The target was the alkaline proteinase inhibitor of Yersinia ruckeri.

Target sequence: SSLVLPKVGDLSGQWQLQLNVSGAKICDIELKNTPITPDLIWHASGDTDCLSQLLGSAPQGWRPTPDGIMLTDETGSAVAFFERAQNGYENTLPDDAGVIVLRRVQE

Starting antibody Fv, with heavy and light chains each numbered sequentially: VH: EVQLVQSGAEVKKPGESLKISCKGSGYSFIVSFIGWVRQMPGKGLEWMGIISIYNSHIRYSPSFQGQVTISADKSITTAYLQWSSLKASDTAMYYCARLNSLGNYKYWGQGTLVTVSS VL: DIVMTQTPLSSPVTLGQPASISCRSSQSLLYKGVLDLLSWLQQRPGQPPRLLIYDASSRFSGVPDRFSGSGAGTDFTLKISRVEAEDVGVYYCMQNRESPYTFGGGTKVEIK

Predicted complex (target, then binder):
Amino acid sequence: SSLVLPKVGDLSGQWQLQLNVSGAKICDIELKNTPITPDLIWHASGDTDCLSQLLGSAPQGWRPTPDGIMLTDETGSAVAFFERAQNGYENTLPDDAGVIVLRRVQE
Amino acid sequence: EVQLVQSGAEVKKPGESLKISCKGSGYSFIVSFIGWVRQMPGKGLEWMGIISIYNSHIRYSPSFQGQVTISADKSITTAYLQWSSLKASDTAMYYCARLNSLGNYKYWGQGTLVTVSS
Amino acid sequence: DIVMTQTPLSSPVTLGQPASISCRSSQSLLYKGVLDLLSWLQQRPGQPPRLLIYDASSRFSGVPDRFSGSGAGTDFTLKISRVEAEDVGVYYCMQNRESPYTFGGGTKVEIK
């Protein structure tokens, strides 16, 4: 088999972030198809206050990686990384202290 | 503004107990981690362990497992470092630092000097 | 445990000249193929540590652009393009790739 980098169009759209514990707040985020830096970083936007509370800062950009989605600031510096998992994408917190889940908005 | 304010300097004798604190303020982050770092006089930095404030999950450096207790009171956004019986070799500066979800130590407390002498 | 080896131990520098500090890890710090989890800290005399660079090359907010980080895998470098008097202090690399997190031994930068 071969490794295929997901295309921006395959991952763009409406997503939600949530700490994987009962009753955690859901933060909306859009991964846009509009570049900040051509072929490197694309725009992300969403509920800035919610995202800042969950991630420590509100991401302004994103990019695909072979095994995940990187959320970034406007310069491309990492804010959070989400690895492909069974039911979406997951950010495993330091020292196994928990998981933040990134999922597409359900229709 | 994010701030970490640590409790004041301590002068203790061997065998005494001690609990020092690190109080966070100026932030509303749901996910919050506090790490403790030791710096012995004239020496470098040593990671002691980490606690997640939101669920009290703790990980110790093996070098410090059983030597100290890390704890937190999330109602006042405070982490603690505690010894049941101090040794002279515990004389050091102790820093707390706040980590983001990628484990970056972006904010540091001012330090608490602990002096243990007979 | 990941061992962090820092060189030089001391870096006396003429004011306005560059400084370069090396950090080597005993294991790769590459996380998930996407980030090298290596930070550079500055400790000025009598002060707590301060973050300069995270993820090997990302400059923290408020850090002057004369500080830059580079490297990947097991070999990393902090450069100060033009040393100023306020840059005197001890510089540490730190890995947060796996527990226990570990620091380099430090590099003292001083004006000669």
């Amino acid at each position: 088999s071969s490794l295929v980098l997901p295309k921006v169009g395959d991952l763009s759209g409406q997503w939600q972030l949530q700490l994987n514990v009962s009753g955690a707040k859901i933060c909306d985020i859009e991964l846009k198809n509009t570049p900040i830096t051509p072929d490197l970083i694309w725009h992300a936007s969403g509920d800035t206050d919610c995202l800042s509370q969950l991630l420590g800062s509100a991401p302004q950009g994103w990019r695909p990686t072979p095994d995940g989605i990187m959320l970034t600031d406007e310069t491309g510096s990492a804010v959070a990384f989400f690895e492909r998992a069974q039911n979406g994408y997951e950010n495993t917190l330091p020292d196994d202290a928990g998981v933040i889940v990134l999922r597409r908005v359900q229709e | 503004e994010v701030q970490l304010v640590q409790s004041g300097a301590e002068v203790k004798k061997p065998g005494e107990s001690l609990k020092i604190s690190c109080k966070g303020s100026g932030y509303s982050f749901i996910v919050s981690f506090i790490g403790w770092v030791r710096q012995m006089p004239g020496k470098g930095l040593e990671w002691m362990g980490i606690i997640s404030i939101y669920n009290s999950h703790i990980r110790y450096s093996p070098s410090f497992q059983g030597q100290v207790t890390i704890s937190a009171d999330k109602s006042i956004t405070t982490a603690y470092l505690q010894w049941s019986s101090l040794k002279a070799s515990d004389t050091a500066m102790y820093y707390c630092a706040r980590l983001n979800s990628l484990g970056n130590y972006k904010y540091w407390g001012q330090g608490t000097l602990v002096t243990v002498s007979s | 445990d990941i061992v962090m080896t820092q060189t030089p131990l001391s870096s006396p520098v003429t004011l306005g000249q560059p400084a370069s500090i090396s950090c080597r890890s005993s294991q790769s710090l590459l996380y998930k193929g996407v980030l090298d989890l290596l930070s550079w800290l500055q400790q000025r005399p009598g002060q707590p540590p301060r973050l300069l660079i995270y993820d090997a090359s990302s400059r923290f907010s408020g850090v002057p652009d004369r500080f830059s980080g580079s490297g990947a895998g097991t070999d990393f470098t902090l450069k100060i393009s033009r040393v100023e008097a306020e840059d005197v202090g001890v510089y540490y690399c730190m890995q947060n790739r796996e527990s226990p997190y570990t620091f380099g031994g430090g590099t003292k930068v001083e004006i000669k």

All structures and binding effects described here were predicted by computation, and none was measured.

## Trial 1: Light position 32

Light Lys32Gly was predicted to diminish binding greatly. The lysine, in CDR-L1, had rested against target Phe81 and Glu83 and formed a salt bridge with the latter. Glycine offered neither a hydrocarbon stem nor a charge, which may explain why the variant could not be placed reliably on the target. The starting design remained the parent sequence.

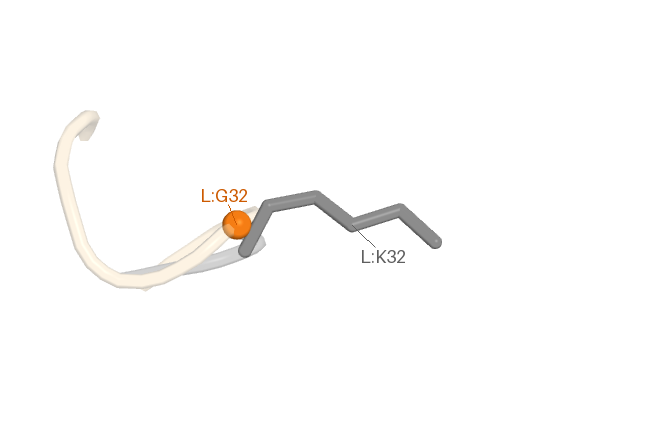
Light Lys32Gly is shown with the old binder laid onto the new pose, old side chain in gray and new in orange, with no target residue (otherwise blue) near enough to draw. Only one of the repeated predictions is pictured each time, with dashes for its possible hydrogen bonds; the discussion ignores those that don't recur across predictions.

## Trial 2: Heavy 28 and 101, light 35

Combining heavy Ser28Thr and Ser101Leu with light Leu35Gly gave a far poorer predicted binder, and the set was dropped. Heavy Leu101 reached target Leu55 and Ile100, while heavy position 28 still only grazed target Gln53. Light Gly35, however, gave up the leucine's hydrophobic contacts with target Met70 and Ala78, and other light-chain contacts with target Thr65, Ser77 and Phe81 also disappeared. These losses plausibly outweighed the gains.

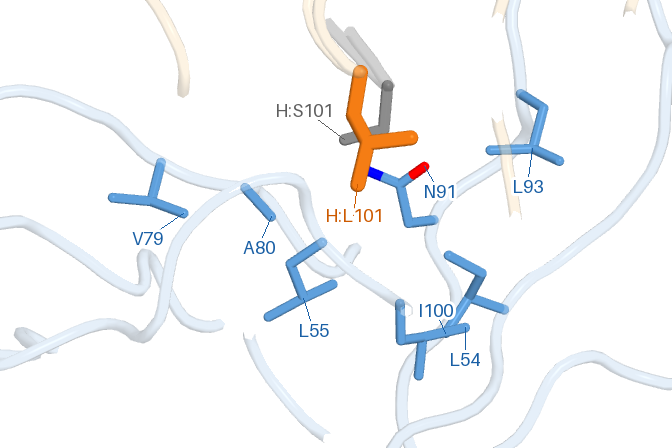
Heavy Ser101Leu is shown among target residues including Leu55, Leu93 and Ile100.

## Trial 3: Heavy 33, 54 and 102

The predicted effect of heavy Phe33Leu, Tyr54His and Leu102Phe was positive, and all three entered the parent sequence. In CDR-H3, Leu102 had met only target Ala78, whereas the broader phenylalanine ring lay along Ala78, Val79, Ala80 and Phe81. The smaller heavy Leu33 kept target Pro94 and Ala97 but lost Leu93. Heavy His54 retained a hydrogen bond to the target Ala97 backbone while releasing Leu19 and Leu93. The ring's wider coverage was a likely source of the gain, although it was not tested alone.

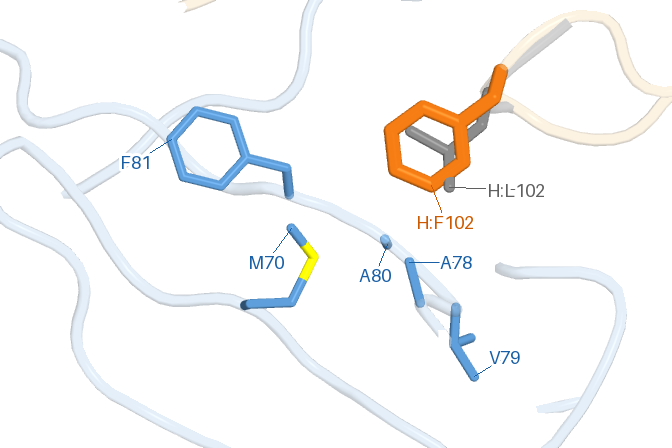
Heavy Leu102Phe is shown beside target Met70 and Ala78 through Phe81.

## Trial 4: Heavy 50 and 52

Heavy Ile50His and Ser52Ile, both in CDR-H2, left predicted binding about the same and were not kept. The histidine added a hydrogen bond to target Asp95, and the isoleucine touched target Ala97 as serine had. Heavy Asn55 meanwhile lost its bond to that alanine's backbone, so one polar contact may simply have replaced another.

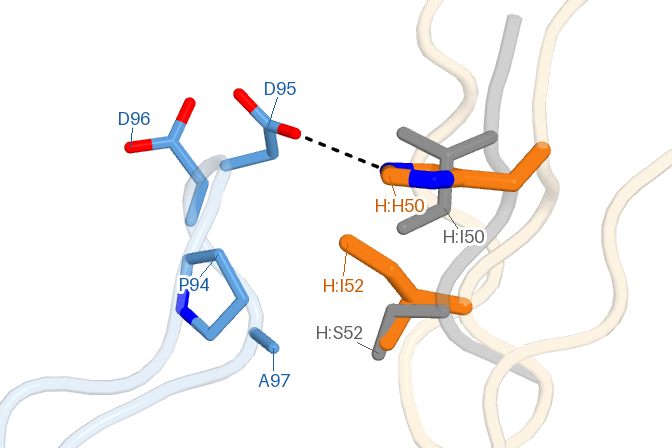
Heavy Ile50His and Ser52Ile are shown with target Pro94 through Ala97.

## Trial 5: Heavy 28, light 31 and 32

Heavy Ser28Leu with light Tyr31Gln and Lys32Asn had a strongly negative predicted effect, so the parent sequence stood. The short, neutral light Asn32 scarcely reached target Glu83, forfeiting both the salt bridge and the contact with Phe81. Light Gln31 lost the tyrosine's glancing contacts, and heavy Leu28 stayed peripheral. As in the first trial, removal of the lysine was a probable cause.

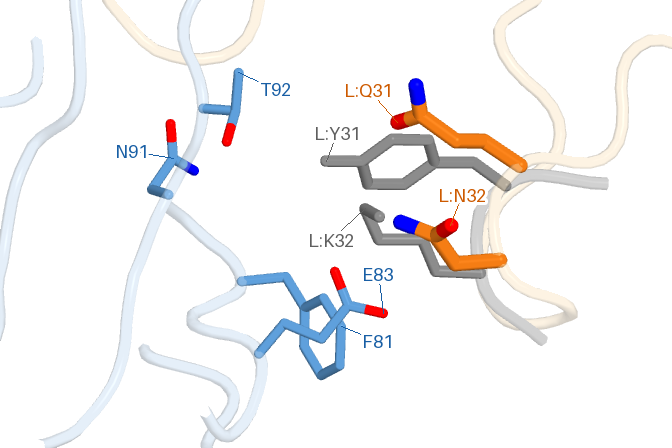
Light Tyr31Gln and Lys32Asn are shown with target Phe81, Glu83, Asn91 and Thr92.

## Trial 6: Heavy 50, light 34

Heavy Ile50Tyr and light Val34Phe made a much poorer predicted binder and were discarded. The isoleucine had adjoined target Asp95, and the valine had nestled against target Thr65, Met70 and Phe81. An aromatic ring may have been too bulky at either site, but the modelled complex was too uncertain to show this.

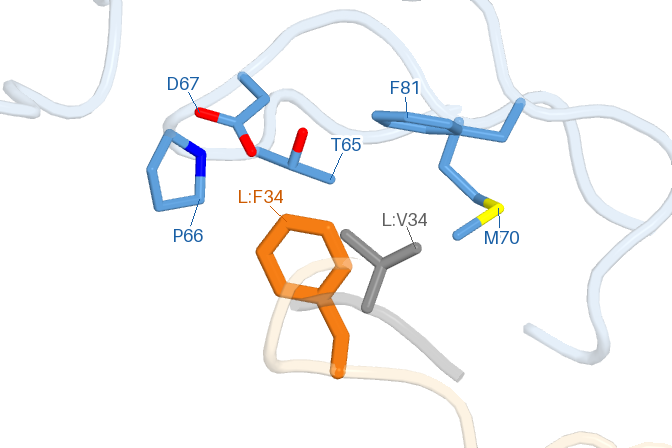
Light Val34Phe is shown with target residues including Thr65, Met70 and Phe81.

## Trial 7: Heavy 54, 55 and 57

Together, heavy His54Ile, Asn55His and His57Asp were predicted to diminish binding sharply, and none was retained. All three original residues had formed hydrogen bonds with the target loop at Asp96 and Ala97. No dependable binding arrangement emerged for the variant. Disrupted hydrogen bonding and a new negative charge beside an acidic loop were both reasonable explanations.

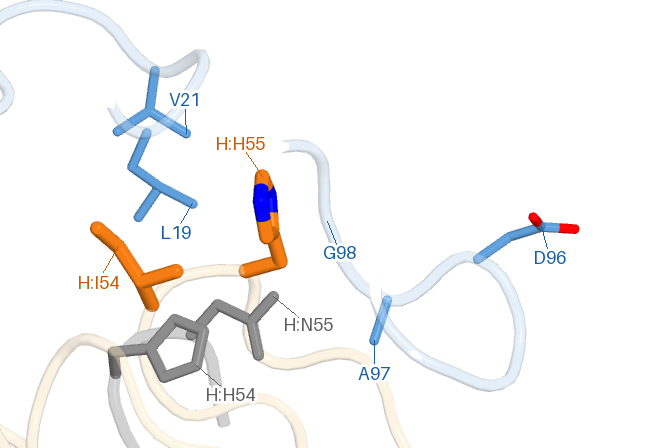
Heavy His54Ile and Asn55His are shown near target Leu19, Val21, Asp96, Ala97 and Gly98.

## Trial 8: Heavy 31 and 100

For heavy Val31Asn with Asn100Met, the predicted effect was strongly negative, leaving the parent sequence in place. The valine had lain against target Leu19 and Leu93, with a backbone hydrogen bond to Gln53, while heavy Asn100 had only brushed target Pro94. The variant's placement was unresolved, but a polar amide would be expected to suit those leucines poorly.

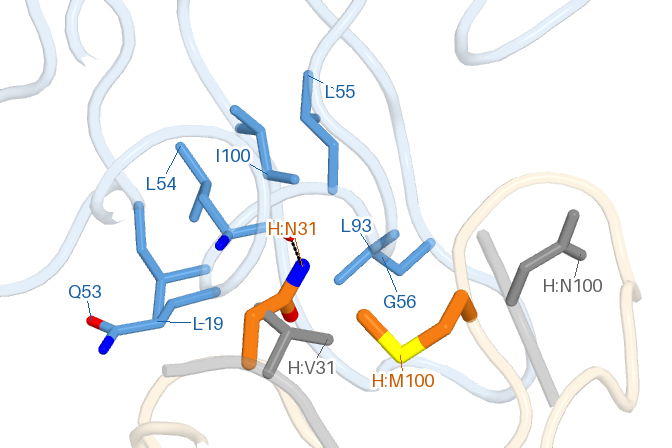
Heavy Val31Asn and Asn100Met are shown with target residues including Leu19, Gln53 and Leu93.

## Trial 9: Heavy 31 and 50, light 31

The variant carrying heavy Val31Leu, heavy Ile50Asn and light Tyr31Asn was a far poorer predicted binder and was set aside. Heavy Leu31 additionally reached target Leu54 and Ile100, and heavy Asn50 hydrogen-bonded to target Asp95. Yet heavy Ile30 lost target Lys25, Leu54 and its backbone bond to Gln53, and light Asn31 made no lasting contact. The larger leucine may have displaced CDR-H1, though the three effects could not be separated.

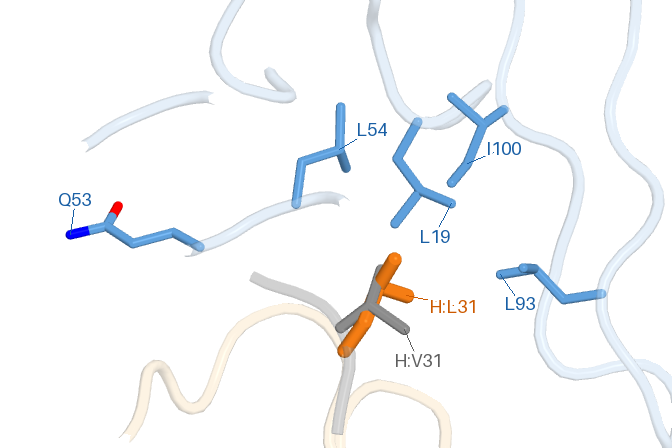
Heavy Val31Leu is shown with target Leu19, Gln53, Leu54, Leu93 and Ile100.

## Trial 10: Heavy 28, 29 and 101

Heavy Ser28Thr, Phe29Tyr and Ser101Leu were predicted to boost binding slightly and were carried forward. Where serine had skimmed the surface, heavy Leu101 engaged target Leu55, Leu93 and Ile100, a natural match for an aliphatic side chain. Heavy Tyr29 settled against target Gln53, which heavy Thr28 barely reached. Two of these changes had appeared in trial 2, suggesting that light Leu35Gly had done the damage there, although the backgrounds differed.

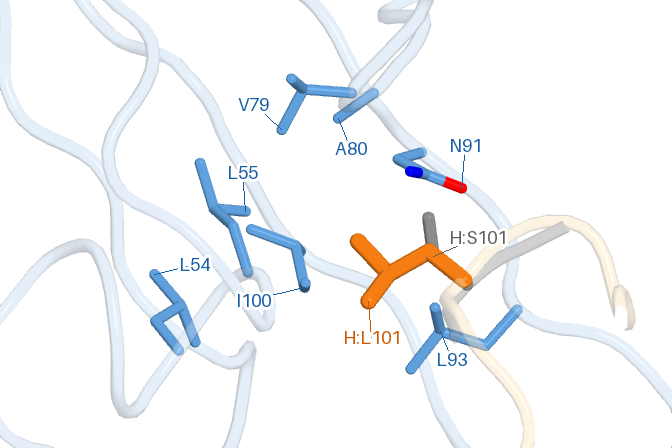
Heavy Ser101Leu is shown with target residues including Leu55, Val79, Leu93 and Ile100.

## Trial 11: Heavy position 52

On its own, heavy Ser52Ala had an essentially neutral predicted effect and was not adopted. Alanine met target Ala97 just as serine had, implying that the hydroxyl contributed little.

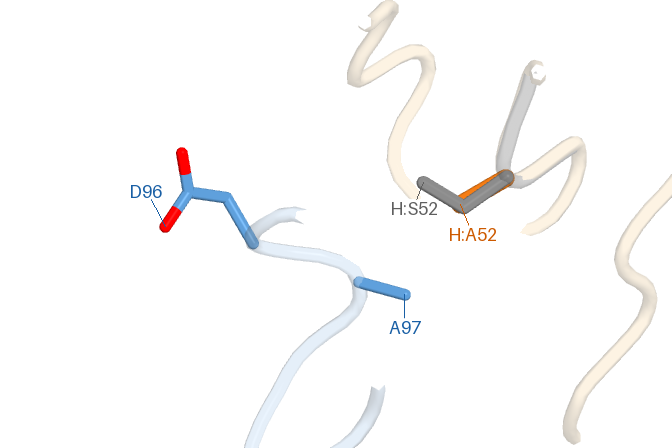
Heavy Ser52Ala is shown beside target Asp96 and Ala97.

## Trial 12: Heavy 52 and 100

Pairing heavy Ser52Ala with Asn100Asp produced a slightly better predicted binder, which became the parent sequence. The alanine again touched target Ala97, and neither residue at heavy position 100 contacted the target consistently. The preceding trial pointed to the aspartate, alone or with the alanine, but the contacts did not explain the gain.

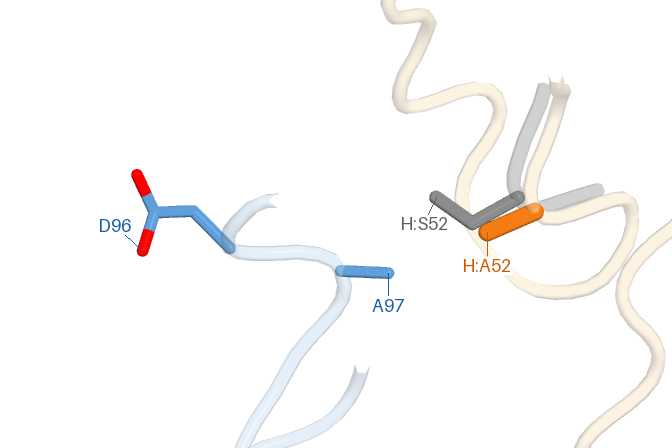
Target Asp96 and Ala97 are shown next to heavy Ser52Ala.

## Trial 13: Heavy position 30

Heavy Ile30His made little difference to predicted binding, and isoleucine stayed. Histidine preserved the contacts with target Lys25 and Gln53, including the backbone hydrogen bond, but lost Leu19 and Leu54. New contacts from heavy Thr28 and Tyr29 to target Gln53 may have compensated.

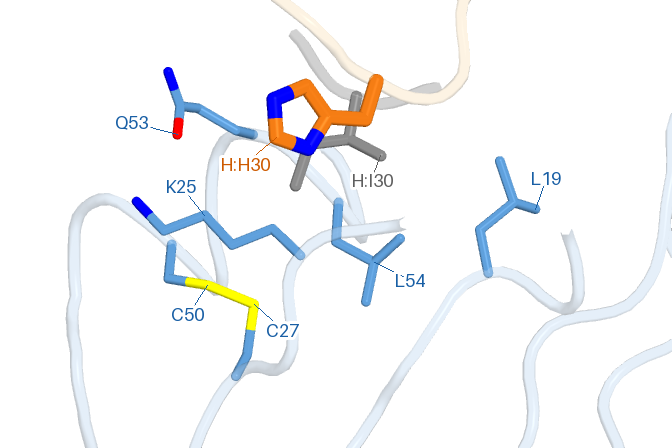
Heavy Ile30His is shown with target residues including Leu19, Lys25, Gln53 and Leu54.

## Trial 14: Heavy position 59

The predicted effect of heavy Arg59Asn was about neutral, so arginine was retained. Its salt bridges with target Asp95 and Asp96 gave way to a hydrogen bond with Asp95. A neutral polar partner apparently sufficed here, perhaps because the cost of stripping water from charged groups offset much of their attraction.

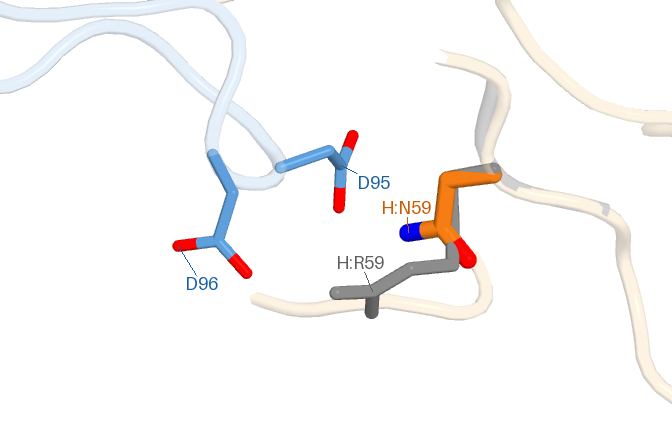
Heavy Arg59Asn is shown with target Asp95 and Asp96.

## Trial 15: Heavy 101 and 102, light 32

Heavy Leu101Ser and Phe102Leu with light Lys32Gly were predicted to diminish binding greatly and went no further. Heavy Ser101 hydrogen-bonded to the target Leu55 backbone but lost Leu93. Heavy Leu102 and light Gly32 both gave up close contact with target Phe81, and the salt bridge to Glu83 vanished. The outcome was consistent with the earlier losses of this lysine, though all three changes could have contributed.

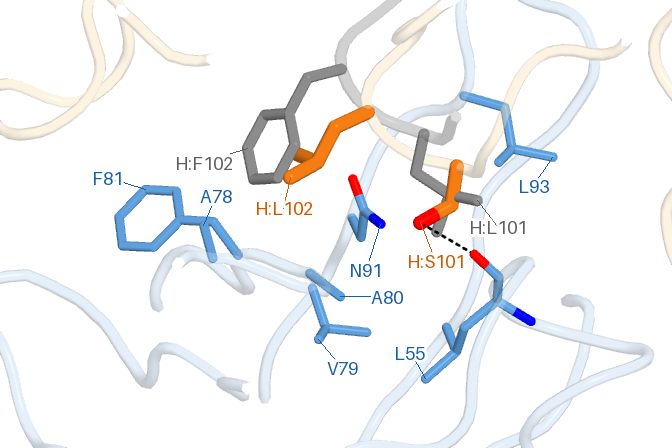
Heavy Leu101Ser and Phe102Leu are shown with target residues including Leu55, Ala78, Phe81 and Leu93.

## Trial 16: Heavy position 105

Heavy Tyr105Ala yielded a better predicted binder and joined the parent sequence. Neither side chain had a stable contact with the target, and light Tyr101 lost its hydrogen bond to target Asp95, so the contacts offered no explanation. Removing the ring may have acted indirectly, through the shape of CDR-H3.

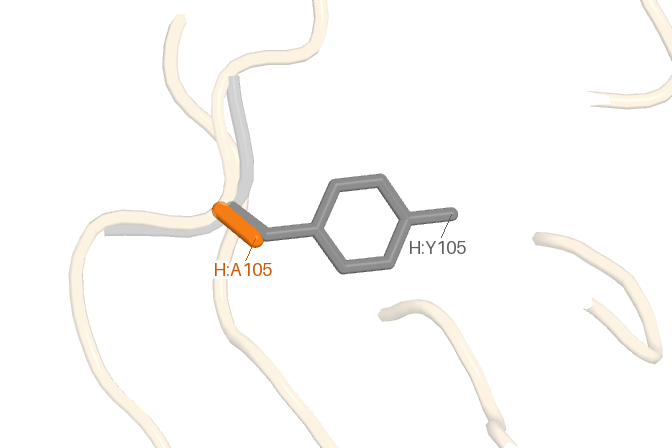
Heavy Tyr105Ala is shown with no target residue close enough to draw.

## Trial 17: Heavy position 55

Predicted binding was practically unchanged by heavy Asn55Lys, which was not kept. Asparagine had hydrogen-bonded to the backbone of target Ala97; lysine bonded to that of Asp96 and leaned on Ala97. Either donor seemed acceptable to this loop.

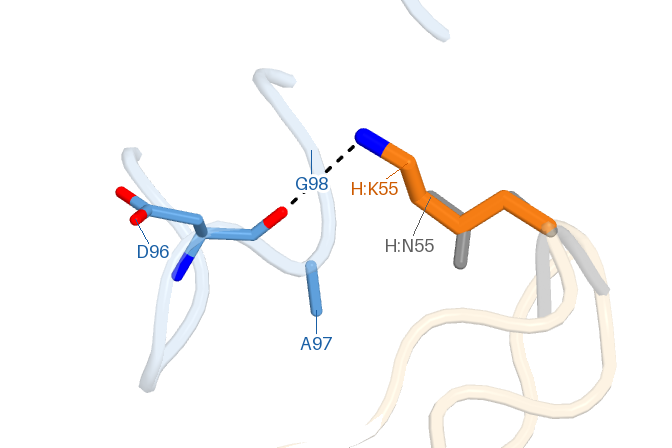
Heavy Asn55Lys is shown with target Asp96, Ala97 and Gly98.

## Trial 18: Heavy 30, light 31

Heavy Ile30Thr with light Tyr31Ile had a negative predicted effect, and the parent sequence was retained. Threonine kept the backbone bond to target Gln53 and the contact with Leu54, gaining Leu19 but no longer resting on Lys25 or Gln53. Heavy Thr28 also let go of target Gln53. Light Ile31 lost the tyrosine's aromatic contact with target Phe81, so either change could have been responsible.

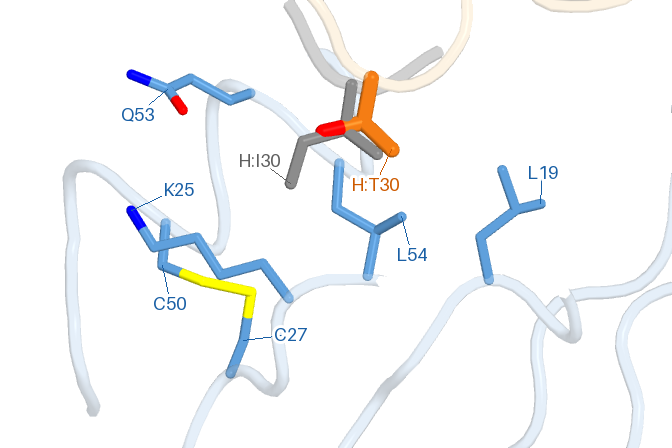
Heavy Ile30Thr is shown with target residues including Leu19, Lys25, Gln53 and Leu54.

## Trial 19: Heavy position 33

Heavy Leu33Tyr gave a comparable predicted binder and was not adopted. Tyrosine kept the contact with target Pro94, added a hydrogen bond to its backbone and reached Ala97. Those gains may have been cancelled elsewhere in CDR-H1, where heavy Thr28 lost target Gln53 and heavy Val31 lost target Leu54.

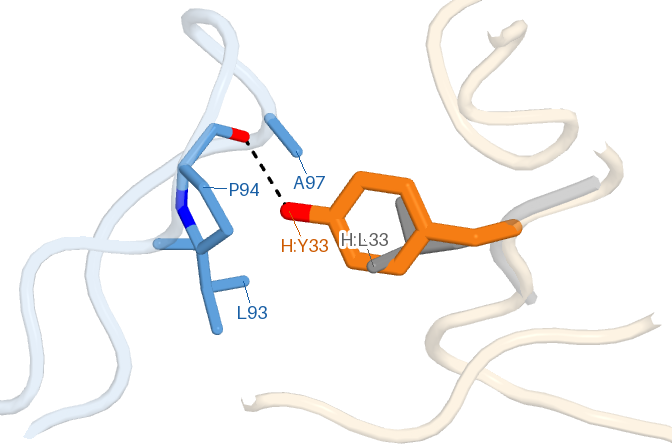
Heavy Leu33Tyr is shown with target Leu93, Pro94 and Ala97.

## The resulting design and the target's preferences

The best design was the parent sequence established in trial 16, a far better predicted binder than the start, with a confidently modelled interface. It carried heavy Ser28Thr, Phe29Tyr, Phe33Leu, Ser52Ala, Tyr54His, Asn100Asp, Ser101Leu, Leu102Phe and Tyr105Ala, and an unchanged light chain.

Final sequence: VH: EVQLVQSGAEVKKPGESLKISCKGSGYTYIVSLIGWVRQMPGKGLEWMGIIAIHNSHIRYSPSFQGQVTISADKSITTAYLQWSSLKASDTAMYYCARLDLFGNAKYWGQGTLVTVSS VL: DIVMTQTPLSSPVTLGQPASISCRSSQSLLYKGVLDLLSWLQQRPGQPPRLLIYDASSRFSGVPDRFSGSGAGTDFTLKISRVEAEDVGVYYCMQNRESPYTFGGGTKVEIK

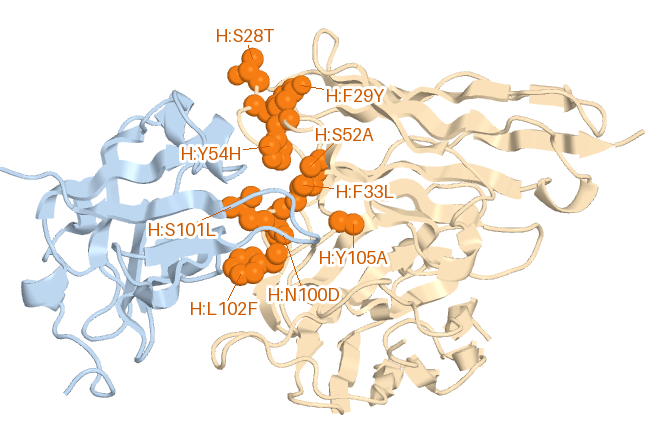
The whole final complex is shown with the target in pale blue, the binder in pale orange and side chains that differ from the start as orange spheres.

The predictions favored hydrophobic coverage of the target by both chains. In the heavy chain, this meant an aliphatic Leu101 against target Leu55 and Leu93, and an aromatic Phe102 along target Ala78 to Phe81, although each arrived with other changes. Heavy Ile30 and a compact, nonpolar Val31 covered target Leu54 while their backbones bonded to that of target Gln53. A small residue at heavy 105 also helped, without a steady contact of its own.

In the light chain, the favored residues were an aromatic Tyr31 beside target Phe81, a long, positive Lys32 pairing with target Glu83, and aliphatic Val34 and Leu35 around target Met70. The acidic target loop from Pro94 to Ala97 was more permissive, accepting leucine or tyrosine at heavy 33 and different hydrogen-bond donors at heavy 55 and 59.

The clearest thing to avoid was losing light Lys32. With less certainty, because the changes came in groups, the predictions also disfavored glycine at light 35, removing the ring at light 31, aromatic bulk at light 34 or heavy 50, a polar or larger residue at heavy 31, and replacing the CDR-H2 hydrogen-bonding residues with a set that brought negative charge toward target Asp96.